# Designing a minibinder for a bacterial phosphohydrolase

The target is a bacterial 3'(2'),5-bisphosphonucleoside 3'(2')-phosphohydrolase, or possibly one domain of it. Its binding site combines a largely hydrophobic patch with loops rich in polar and charged groups.

Target sequence: MALTNNEKNDILDWLTQTIREAGAIVLKYYAQTAEVEWKTPTEPVTAADKASNEFLVEKLRKEFPDYGLLAEESRDDHSRLEKELIWMVDPMDGTKEFISRNGEFSVMIGLVEQGRPVLGAVYQPTEDRLYLGAKGVKAELWQATEARELRVSERDEVASFRLVVSRSHLEPVVDDIRERLGIGEIRQSGSVGLKCGLIARDECDLYIHPSHHTKLWDSCAPQAILEAAGGTMTDIYGKPLEYTGESVQNLSGMLASNGHQHEQIVETIEEVMRMQTV

Starting minibinder, 94 residues: GKSYEERLREAYEEVEEVLRRLREAIEEGKKLPALEYLLPRIMSIVAKVVSSPEARELVEEYGDTDFETPEEVLDYGERAFRILREELERELRR

The predicted pose of the binder on its target:
């Protein structure tokens, strides 16, 4: 019924090869944008997205025909709602970073069991950097052929936390929250998966994303990896993200941490939001 | 578990309360972040509880919307509440 630890490990091994192949597809289009051959800056991004998505969908359906599948560039006919195990695929996260050519984009593949992310892979192809996670099984960072264990930091004084935010802009409300928490260290990164990866590998401690624009395929793999590394992911109210049902949206944002003081941070978010007056 | 009617009644009461708070926040001159903190509570309840094409369409539209004014935020809250109220009324007539 439920996946065993041995089965989860076997699936992660299979994902290692498959996600790197998807990353190679994305890199092919990424290299083409450097040659300035495209009519508009968005053409190669769309092509990379679609090609990666088509490849991943084909491979996942062939290997896991009984699993549900939700992929960013595929129509959602809701057939996934009848399945016990559901793939969540973001064929390329970090569109702005792809266009600006800073390399901070990723391929993300996560698996939901009984409404919970149980395993995931996040691959940054420009760095050949692969995050793998399944709680109780493994939490690993692969750089080329070398692996090391992922484990969040032991920091438990919030003022000492290292905050990571989206590169596109620092929202004023997130800066207000940072200031109220007493946090002085900020880092920017593209891609949800890469930001959560920084927490999982003990380079950051906190990621606050209050926007309602992210989707289930953006959070699934990062949550599985972060939790495998000992971290915590919730919405900004401290509630579990909802992977069941017809909606594909993270309507209440995301909050990722090293797991220490997570509830205090939720309370501070509420306080700052409540105090937003003219 | 709880019946669909019971879930709708509980959702109705909770959404009504959050919508009241949203209206009060607007009257008090709160900035968009405070309003955008309240609206997802409404939208999440409707998305989870109401099984209708109207609810699905509104939630999808919300996910793609950036807000510039309090009136835009309130419009979504009121639309979500109306969908929930109408669904509860339909269920009570069964």
């Amino acid at each position: 019924m439920a996946l065993t630890n041995n089965e989860k490990n076997d699936i992660l091994d299979w994902l290692t090869q498959t996600i790197r192949e998807a990353g190679a597809i994305v890199l092919k289009y990424y290299a083409q944008t450097a040659e300035v051959e495209w009519k508009t800056p968005t053409e190669p991004v769309t092509a990379a997205d679609k090609a990666s998505n088509e490849f991943l969908v084909e491979k996942l359906r062939k290997e896991f025909p009984d699993y549900g599948l939700l992929a960013e560039e595929s129509r959602d006919d809701h057939s996934r709602l009848e399945k016990e195990l559901i793939w969540m695929v973001d064929p390329m996260d970090g569109t702005k970073e792809f266009i600006s050519r800073n390399g901070e984009f990723s391929v993300m593949i996560g698996l939901v069991e009984q409404g919970r992310p149980v395993l995931g892979a996040v691959y940054q192809p420009t760095e050949d950097r692969l995050y793998l996670g399944a709680k109780g099984v493994k939490a690993e960072l692969w750089q080329a052929t070398e692996a090391r264990e992922l484990r969040v930091s032991e920091r438990d004084e919030v003022a000492s936390f290292r905050l990571v935010v989206s590169r596109s802009h620092l929202e004023p409300v997130v800066d207000d929250i940072r200031e109220r928490l007493g946090i002085g260290e900020i880092r920017q990164s593209g891609s949800v998966g890469l930001k959560c990866g920084l927490i999982a590998r003990d380079e950051c401690d906190l990621y606050i994303h209050p926007s309602h624009h992210t989707k289930l395929w953006d959070s699934c793999a990062p949550q599985a990896i972060l939790e495998a590394a000992g971290g915590t992911m919730t919405d900004i109210y401290g509630k579990p993200l909802e992977y069941t049902g017809e909606s594909v949206q993270n309507l209440s944002g995301m909050l990722a941490s090293n797991g220490h003081q997570h509830e205090q941070i939720v309370e501070t978010i509420e306080e700052v939001m409540r105090m937003q007056t003219v | 578990g709880k019946s669909y009617e019971e879930r709708l009644r509980e959702a109705y009461e909770e959404v009504e309360e959050v919508l009241r708070r949203l209206r009060e926040a607007i009257e008090e001159g709160k900035k968009l972040p405070a309003l955008e903190y309240l609206l997802p509570r409404i939208m999440s309840i409707v998305a989870k509880v109401v099984s209708s094409p109207e609810a699905r369409e509104l939630v999808e539209e919300y996910g793609d919307t950036d807000f510039e004014t309090p009136e835009e935020v309130l419009d979504y809250g009121e639309r979500a509440f109306r969908i929930l109220r109408e669904e509860l009324e339909r269920e009570l007539r069964r």

The binder meets this site through its second and third helices and their flanking loops. Each round makes substitutions in the current lead, the best design so far, and is judged against it. Every structure is computed, and every outcome is inferred from those structures rather than measured.

## Round 1: K31A and A34L

Together, K31A and A34L are predicted to be severely damaging. In the starting design, the binder's loop residue Lys31 lies against the target's tail, Gln276 to Val278, while Ala34 in helix 2 grazes target Met273. The variant cannot be placed reliably, so lost packing at one position and crowding at the other are only possibilities.

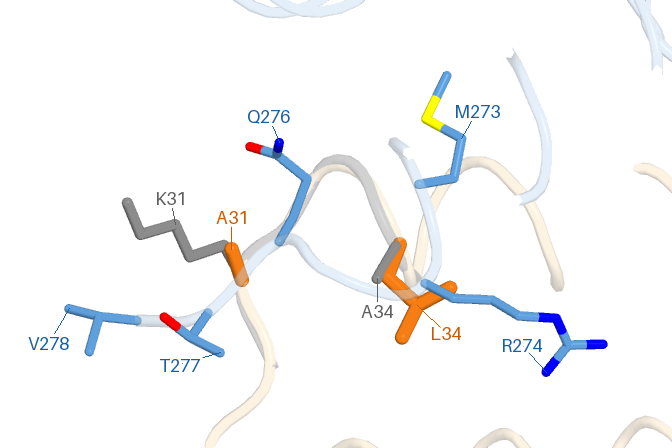
K31A and A34L near target Met273 and Gln276 to Val278, with old side chains gray, new ones orange and target residues blue. The close-ups each come from a single predicted structure, whose polar contacts are dashed; the discussion ignores those that don't recur across predictions.

## Round 2: A55I and D75E

With A55I and D75E, the design is expected to be a much weaker binder. Neither Ala55 in binder helix 3 nor Asp75 in helix 4 makes a persistent target contact, and the variant has no dependable bound model. The contacts leave this result unexplained.

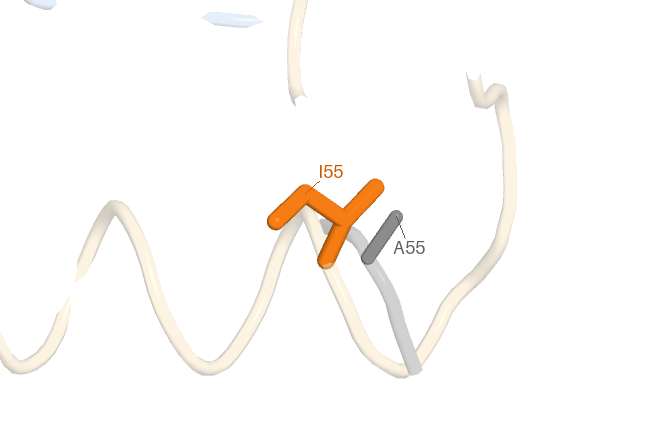
A55I, with no target residue close enough to be drawn.

## Round 3: T69S and L88Y

The pair T69S and L88Y is predicted to be damaging, so the starting design remains the current lead. Binder positions 69, in a loop, and 88, in helix 4, do not engage the target before or after. Elsewhere, binder Lys30 loses its hydrogen bond to the backbone of target Arg274, and binder Lys31 leaves target Thr277, suggesting an indirect effect.

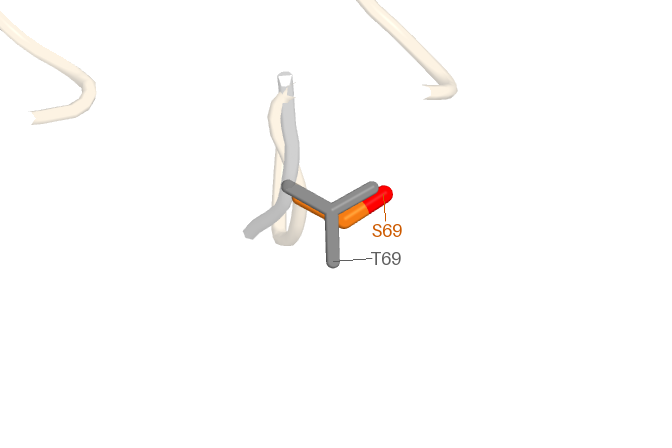
T69S, with no target residue near enough to appear.

## Round 4: P40G and F81Y

Combining P40G with F81Y is predicted to be advantageous, and both enter the current lead. Pro40 in binder helix 2 rests against target Ser252, whereas glycine forms a backbone hydrogen bond with it. Removing the proline ring frees an amide NH and may let the helix approach more closely.

Binder Arg21 also gains a salt bridge to target Glu270, and binder Ala34 settles against target Met273. Position 81 in binder helix 4 makes no lasting contact either way, but the pairing prevents assigning credit to glycine alone.

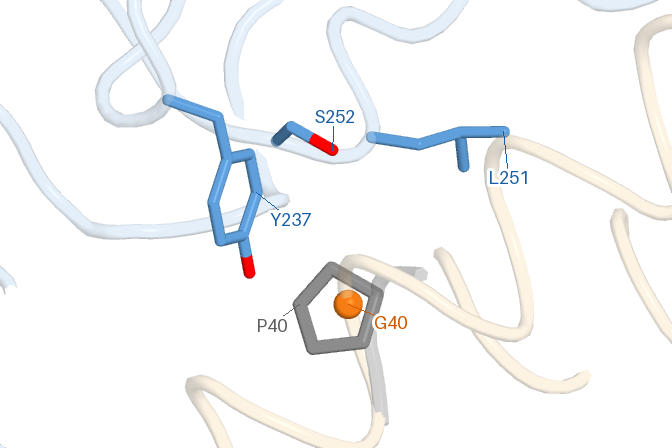
P40G beside target Tyr237, Leu251 and Ser252.

## Round 5: Y37R and D64Q

A far weaker binder is expected from Y37R and D64Q. Tyr37 in binder helix 2 nestles among target Ile236, Tyr237, Glu270 and Met273, and its backbone hydrogen-bonds to Tyr237. Asp64 in binder helix 3 only brushes target Gln249. Arginine plausibly suits the largely nonpolar patch less well than an aromatic ring, although the variant yields no reliable complex to inspect.

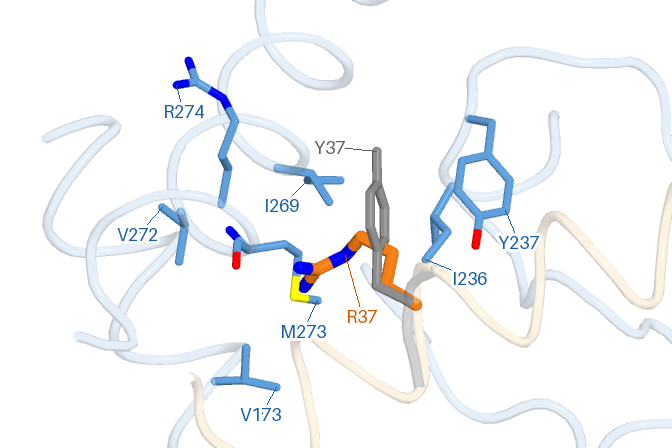
Y37R laid onto the earlier design's pose, near target Ile236, Tyr237 and Met273.

## Round 6: E36W and K48V

E36W and K48V, both in binder helix 2, are predicted to be damaging. Valine still touches target Glu242 but cannot keep lysine's salt bridge. Tryptophan adds little, trading a glancing contact with target His212 for one with Tyr237. The hydrogen bond from binder Gly40 and the packing of binder Ala34 also disappear, so charge may be only part of the cost.

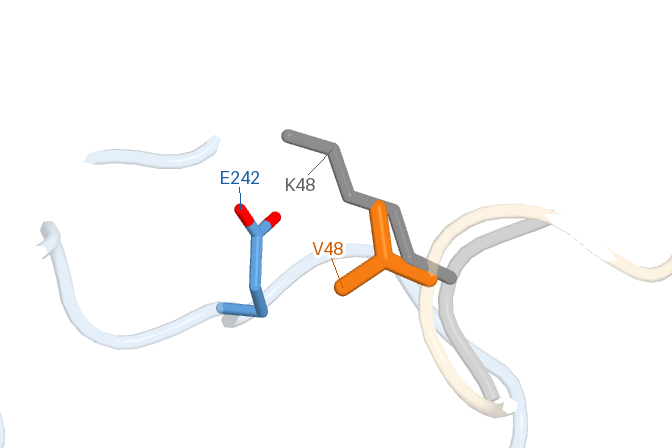
K48V beside target Glu242.

## Round 7: K30D and A34W

The variant carrying K30D and A34W is expected to be a weaker binder. Aspartate at binder position 30 loses lysine's hydrogen bond to the target Arg274 backbone and its contact with Thr277. Tryptophan spreads across target Glu270, Met273 and Arg274, but neighboring binder Pro33 separates from target Val173. The added packing apparently fails to repay these losses.

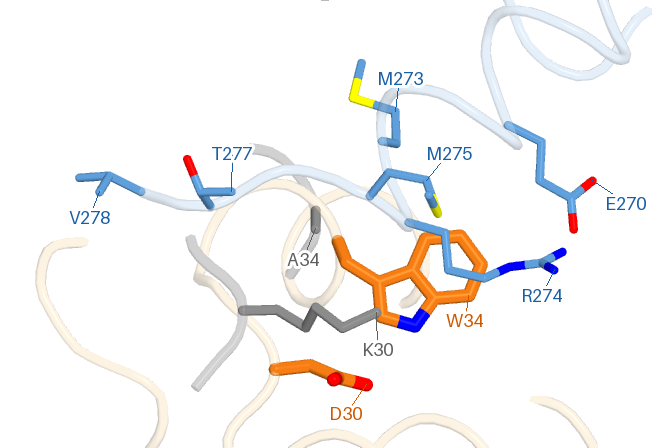
A34W and K30D near target Glu270, Met273, Arg274 and Thr277.

## Round 8: Y37L and M43R

Introducing Y37L and M43R into binder helix 2 is predicted to be highly damaging. No trustworthy bound arrangement emerges. Leucine is hydrophobic, but like arginine in round 5 it lacks tyrosine's broad ring, which may be what the patch favors. However, M43R could also be responsible, since it puts a charge where methionine lightly touches target Leu251.

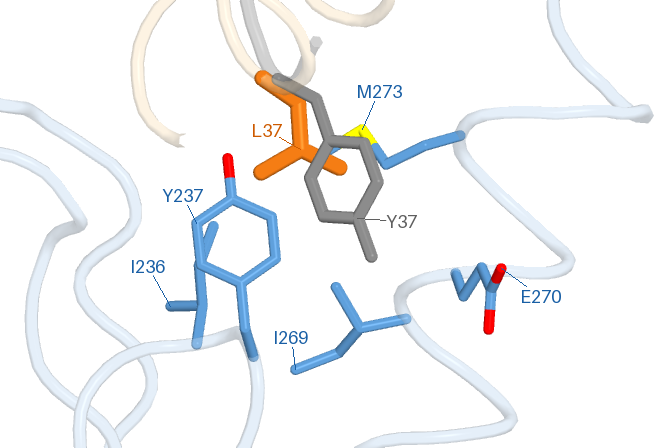
Y37L laid onto the earlier design's pose, near target Ile236, Tyr237, Glu270 and Met273.

## Round 9: Y62Q and R90E

Y62Q with R90E is expected to give a stronger binder, which becomes the current lead. Glutamine in binder helix 3 preserves tyrosine's packing and backbone hydrogen bond with target His212. It gives up target Leu251, against which binder Met43 now packs, perhaps in compensation. Position 90 in binder helix 4 stays out of the interface, and the contacts do not clearly explain the gain.

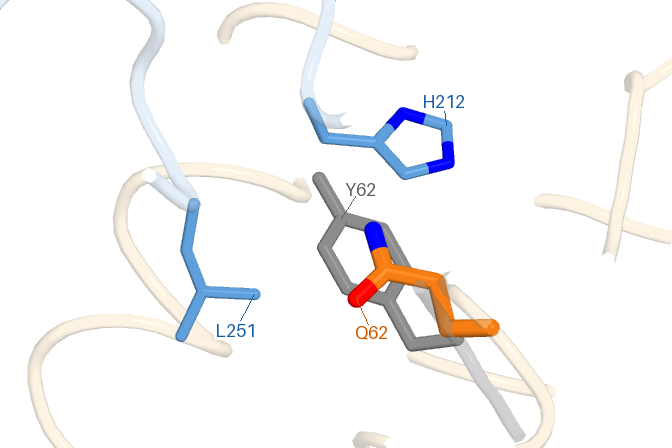
Y62Q beside target His212 and Leu251.

## Round 10: E16R and K30M

The substitutions E16R and K30M are predicted to be strongly damaging. Position 16 in binder helix 1 has no regular target partner before or after. Methionine lies against target Arg274 and Gln276, but its side chain cannot donate lysine's hydrogen bond to the Arg274 backbone. Aspartate loses that bond too, suggesting that it matters. Binder Ala34 also releases target Met273, while binder Val59 gains packing with target Gln249.

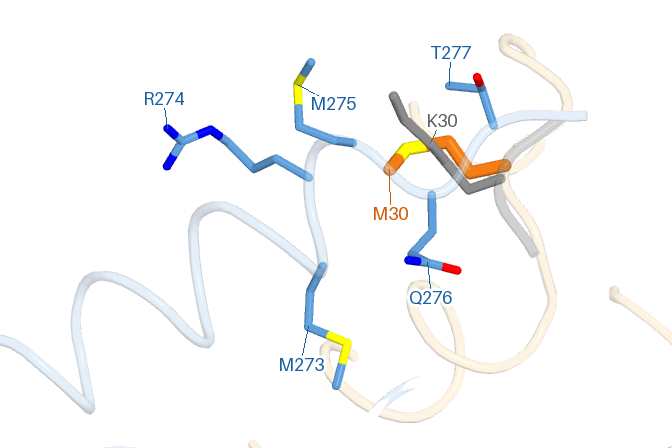
K30M near target Arg274 and Gln276.

## Round 11: K30A and S44A

After K30A and S44A, the design is expected to be a far weaker binder. Alanine removes the groups through which binder Lys30 and Ser44, the latter in helix 2, hydrogen-bond to target Arg274 and Ser252 respectively. Either loss could matter, and the variant's placement is too uncertain to say more.

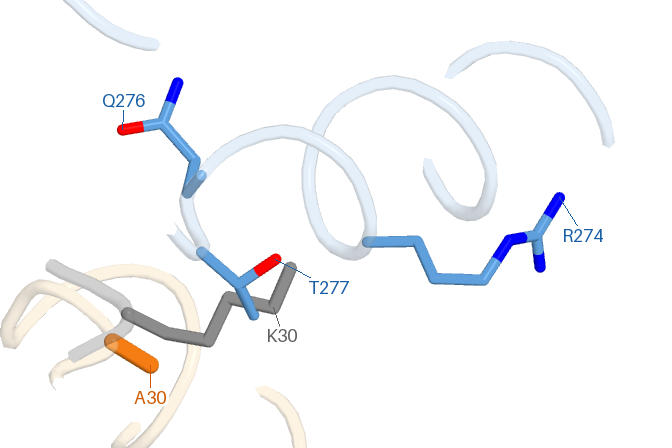
K30A near target Arg274, Gln276 and Thr277.

## Round 12: E36D, E60T and F67L

The combination of E36D, E60T and F67L is predicted to be severely damaging. Binder Glu36 and Glu60 only skim target His212 and Gln249 respectively, whereas binder Phe67, in the loop after helix 3, leans on His212. Losing an aromatic partner for that histidine is a possible cause, though no credible bound model is available to support it.

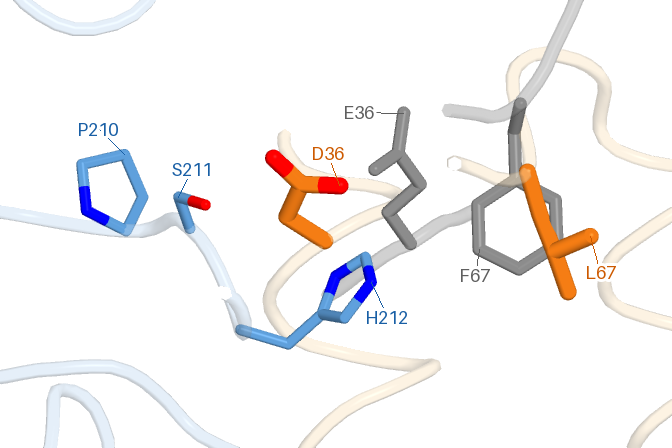
E36D and F67L laid onto the earlier design's pose, near target Pro210, Ser211 and His212.

## Round 13: L38M, K48M and E60N

L38M, K48M and E60N are expected to produce a much weaker binder. Binder positions 38 and 60 remain at the margin of the interface. Binder Met48, like valine in round 6, touches target Glu242 without a salt bridge, strengthening the inference that positive charge matters here. Binder Met43 also loses its packing against target Leu251.

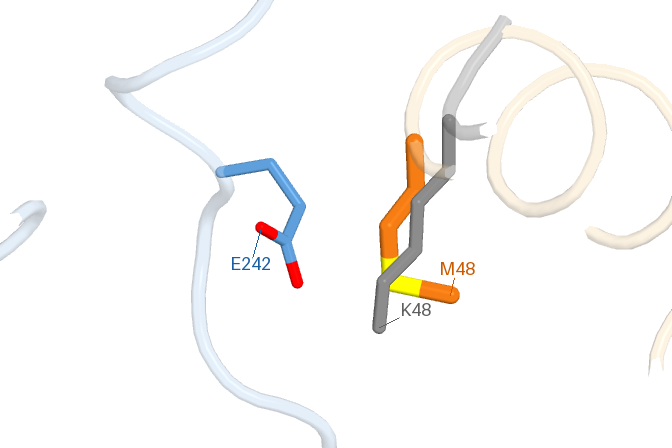
K48M beside target Glu242.

## Round 14: A55I, Q62Y and D75E

Together, A55I, Q62Y and D75E are predicted to be advantageous, and all are kept. Restored binder Tyr62 retains the contacts with target His212, packs against Leu251 and hydrogen-bonds to that leucine's backbone. Binder Ile55 just reaches target Glu246, which gains a hydrogen bond from binder Ser51 and packing from binder Arg56. Binder Glu75 stays outside the interface.

A55I and D75E are the pair rejected in round 2, and Q62Y reverses a substitution accepted in round 9. Their effects therefore appear to depend on the surrounding sequence.

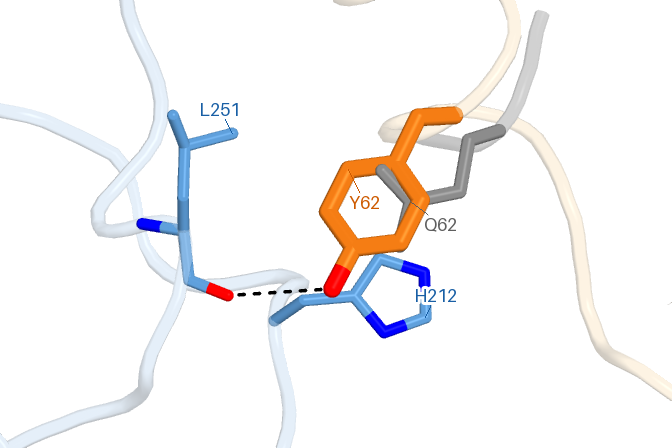
Q62Y beside target His212 and Leu251.

## The resulting design

The best design comes from round 14 and is expected to be a much stronger binder than the start, with a confidently predicted interface. It carries P40G, A55I, D75E, F81Y and R90E.

Final sequence: GKSYEERLREAYEEVEEVLRRLREAIEEGKKLPALEYLLGRIMSIVAKVVSSPEIRELVEEYGDTDFETPEEVLEYGERAYRILREELEEELRR

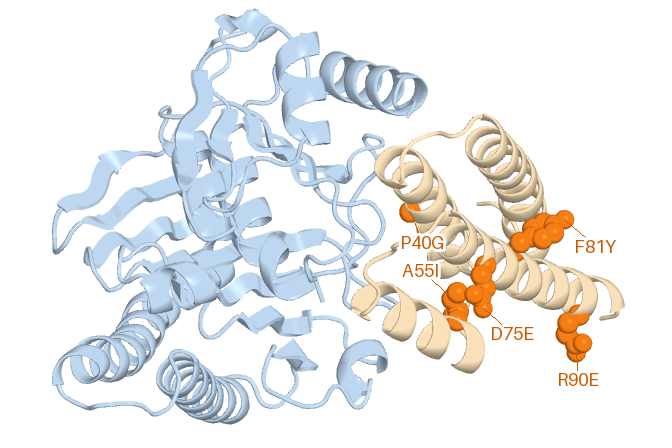
The final complex, with the target pale blue, the binder pale orange and side chains that differ from the start as orange spheres.

## What this target wants

Because substitutions are never tested singly, each preference is an inference. The predictions favor an aromatic Tyr37 on the binder against target Ile236, Tyr237 and Met273, with a small Gly40 and a hydroxyl-bearing Ser44 beside target Ser252. They favor lysine at binder position 30, bonding to the target Arg274 backbone, and at 48, pairing with target Glu242. Binder Ser51 and Arg56 complement target Glu246, while binder Phe67 and either tyrosine or glutamine at 62 cover target His212.

The predictions disfavor combinations that remove either lysine's charge, replace the rings at binder positions 37 or 67, or add bulk at 34.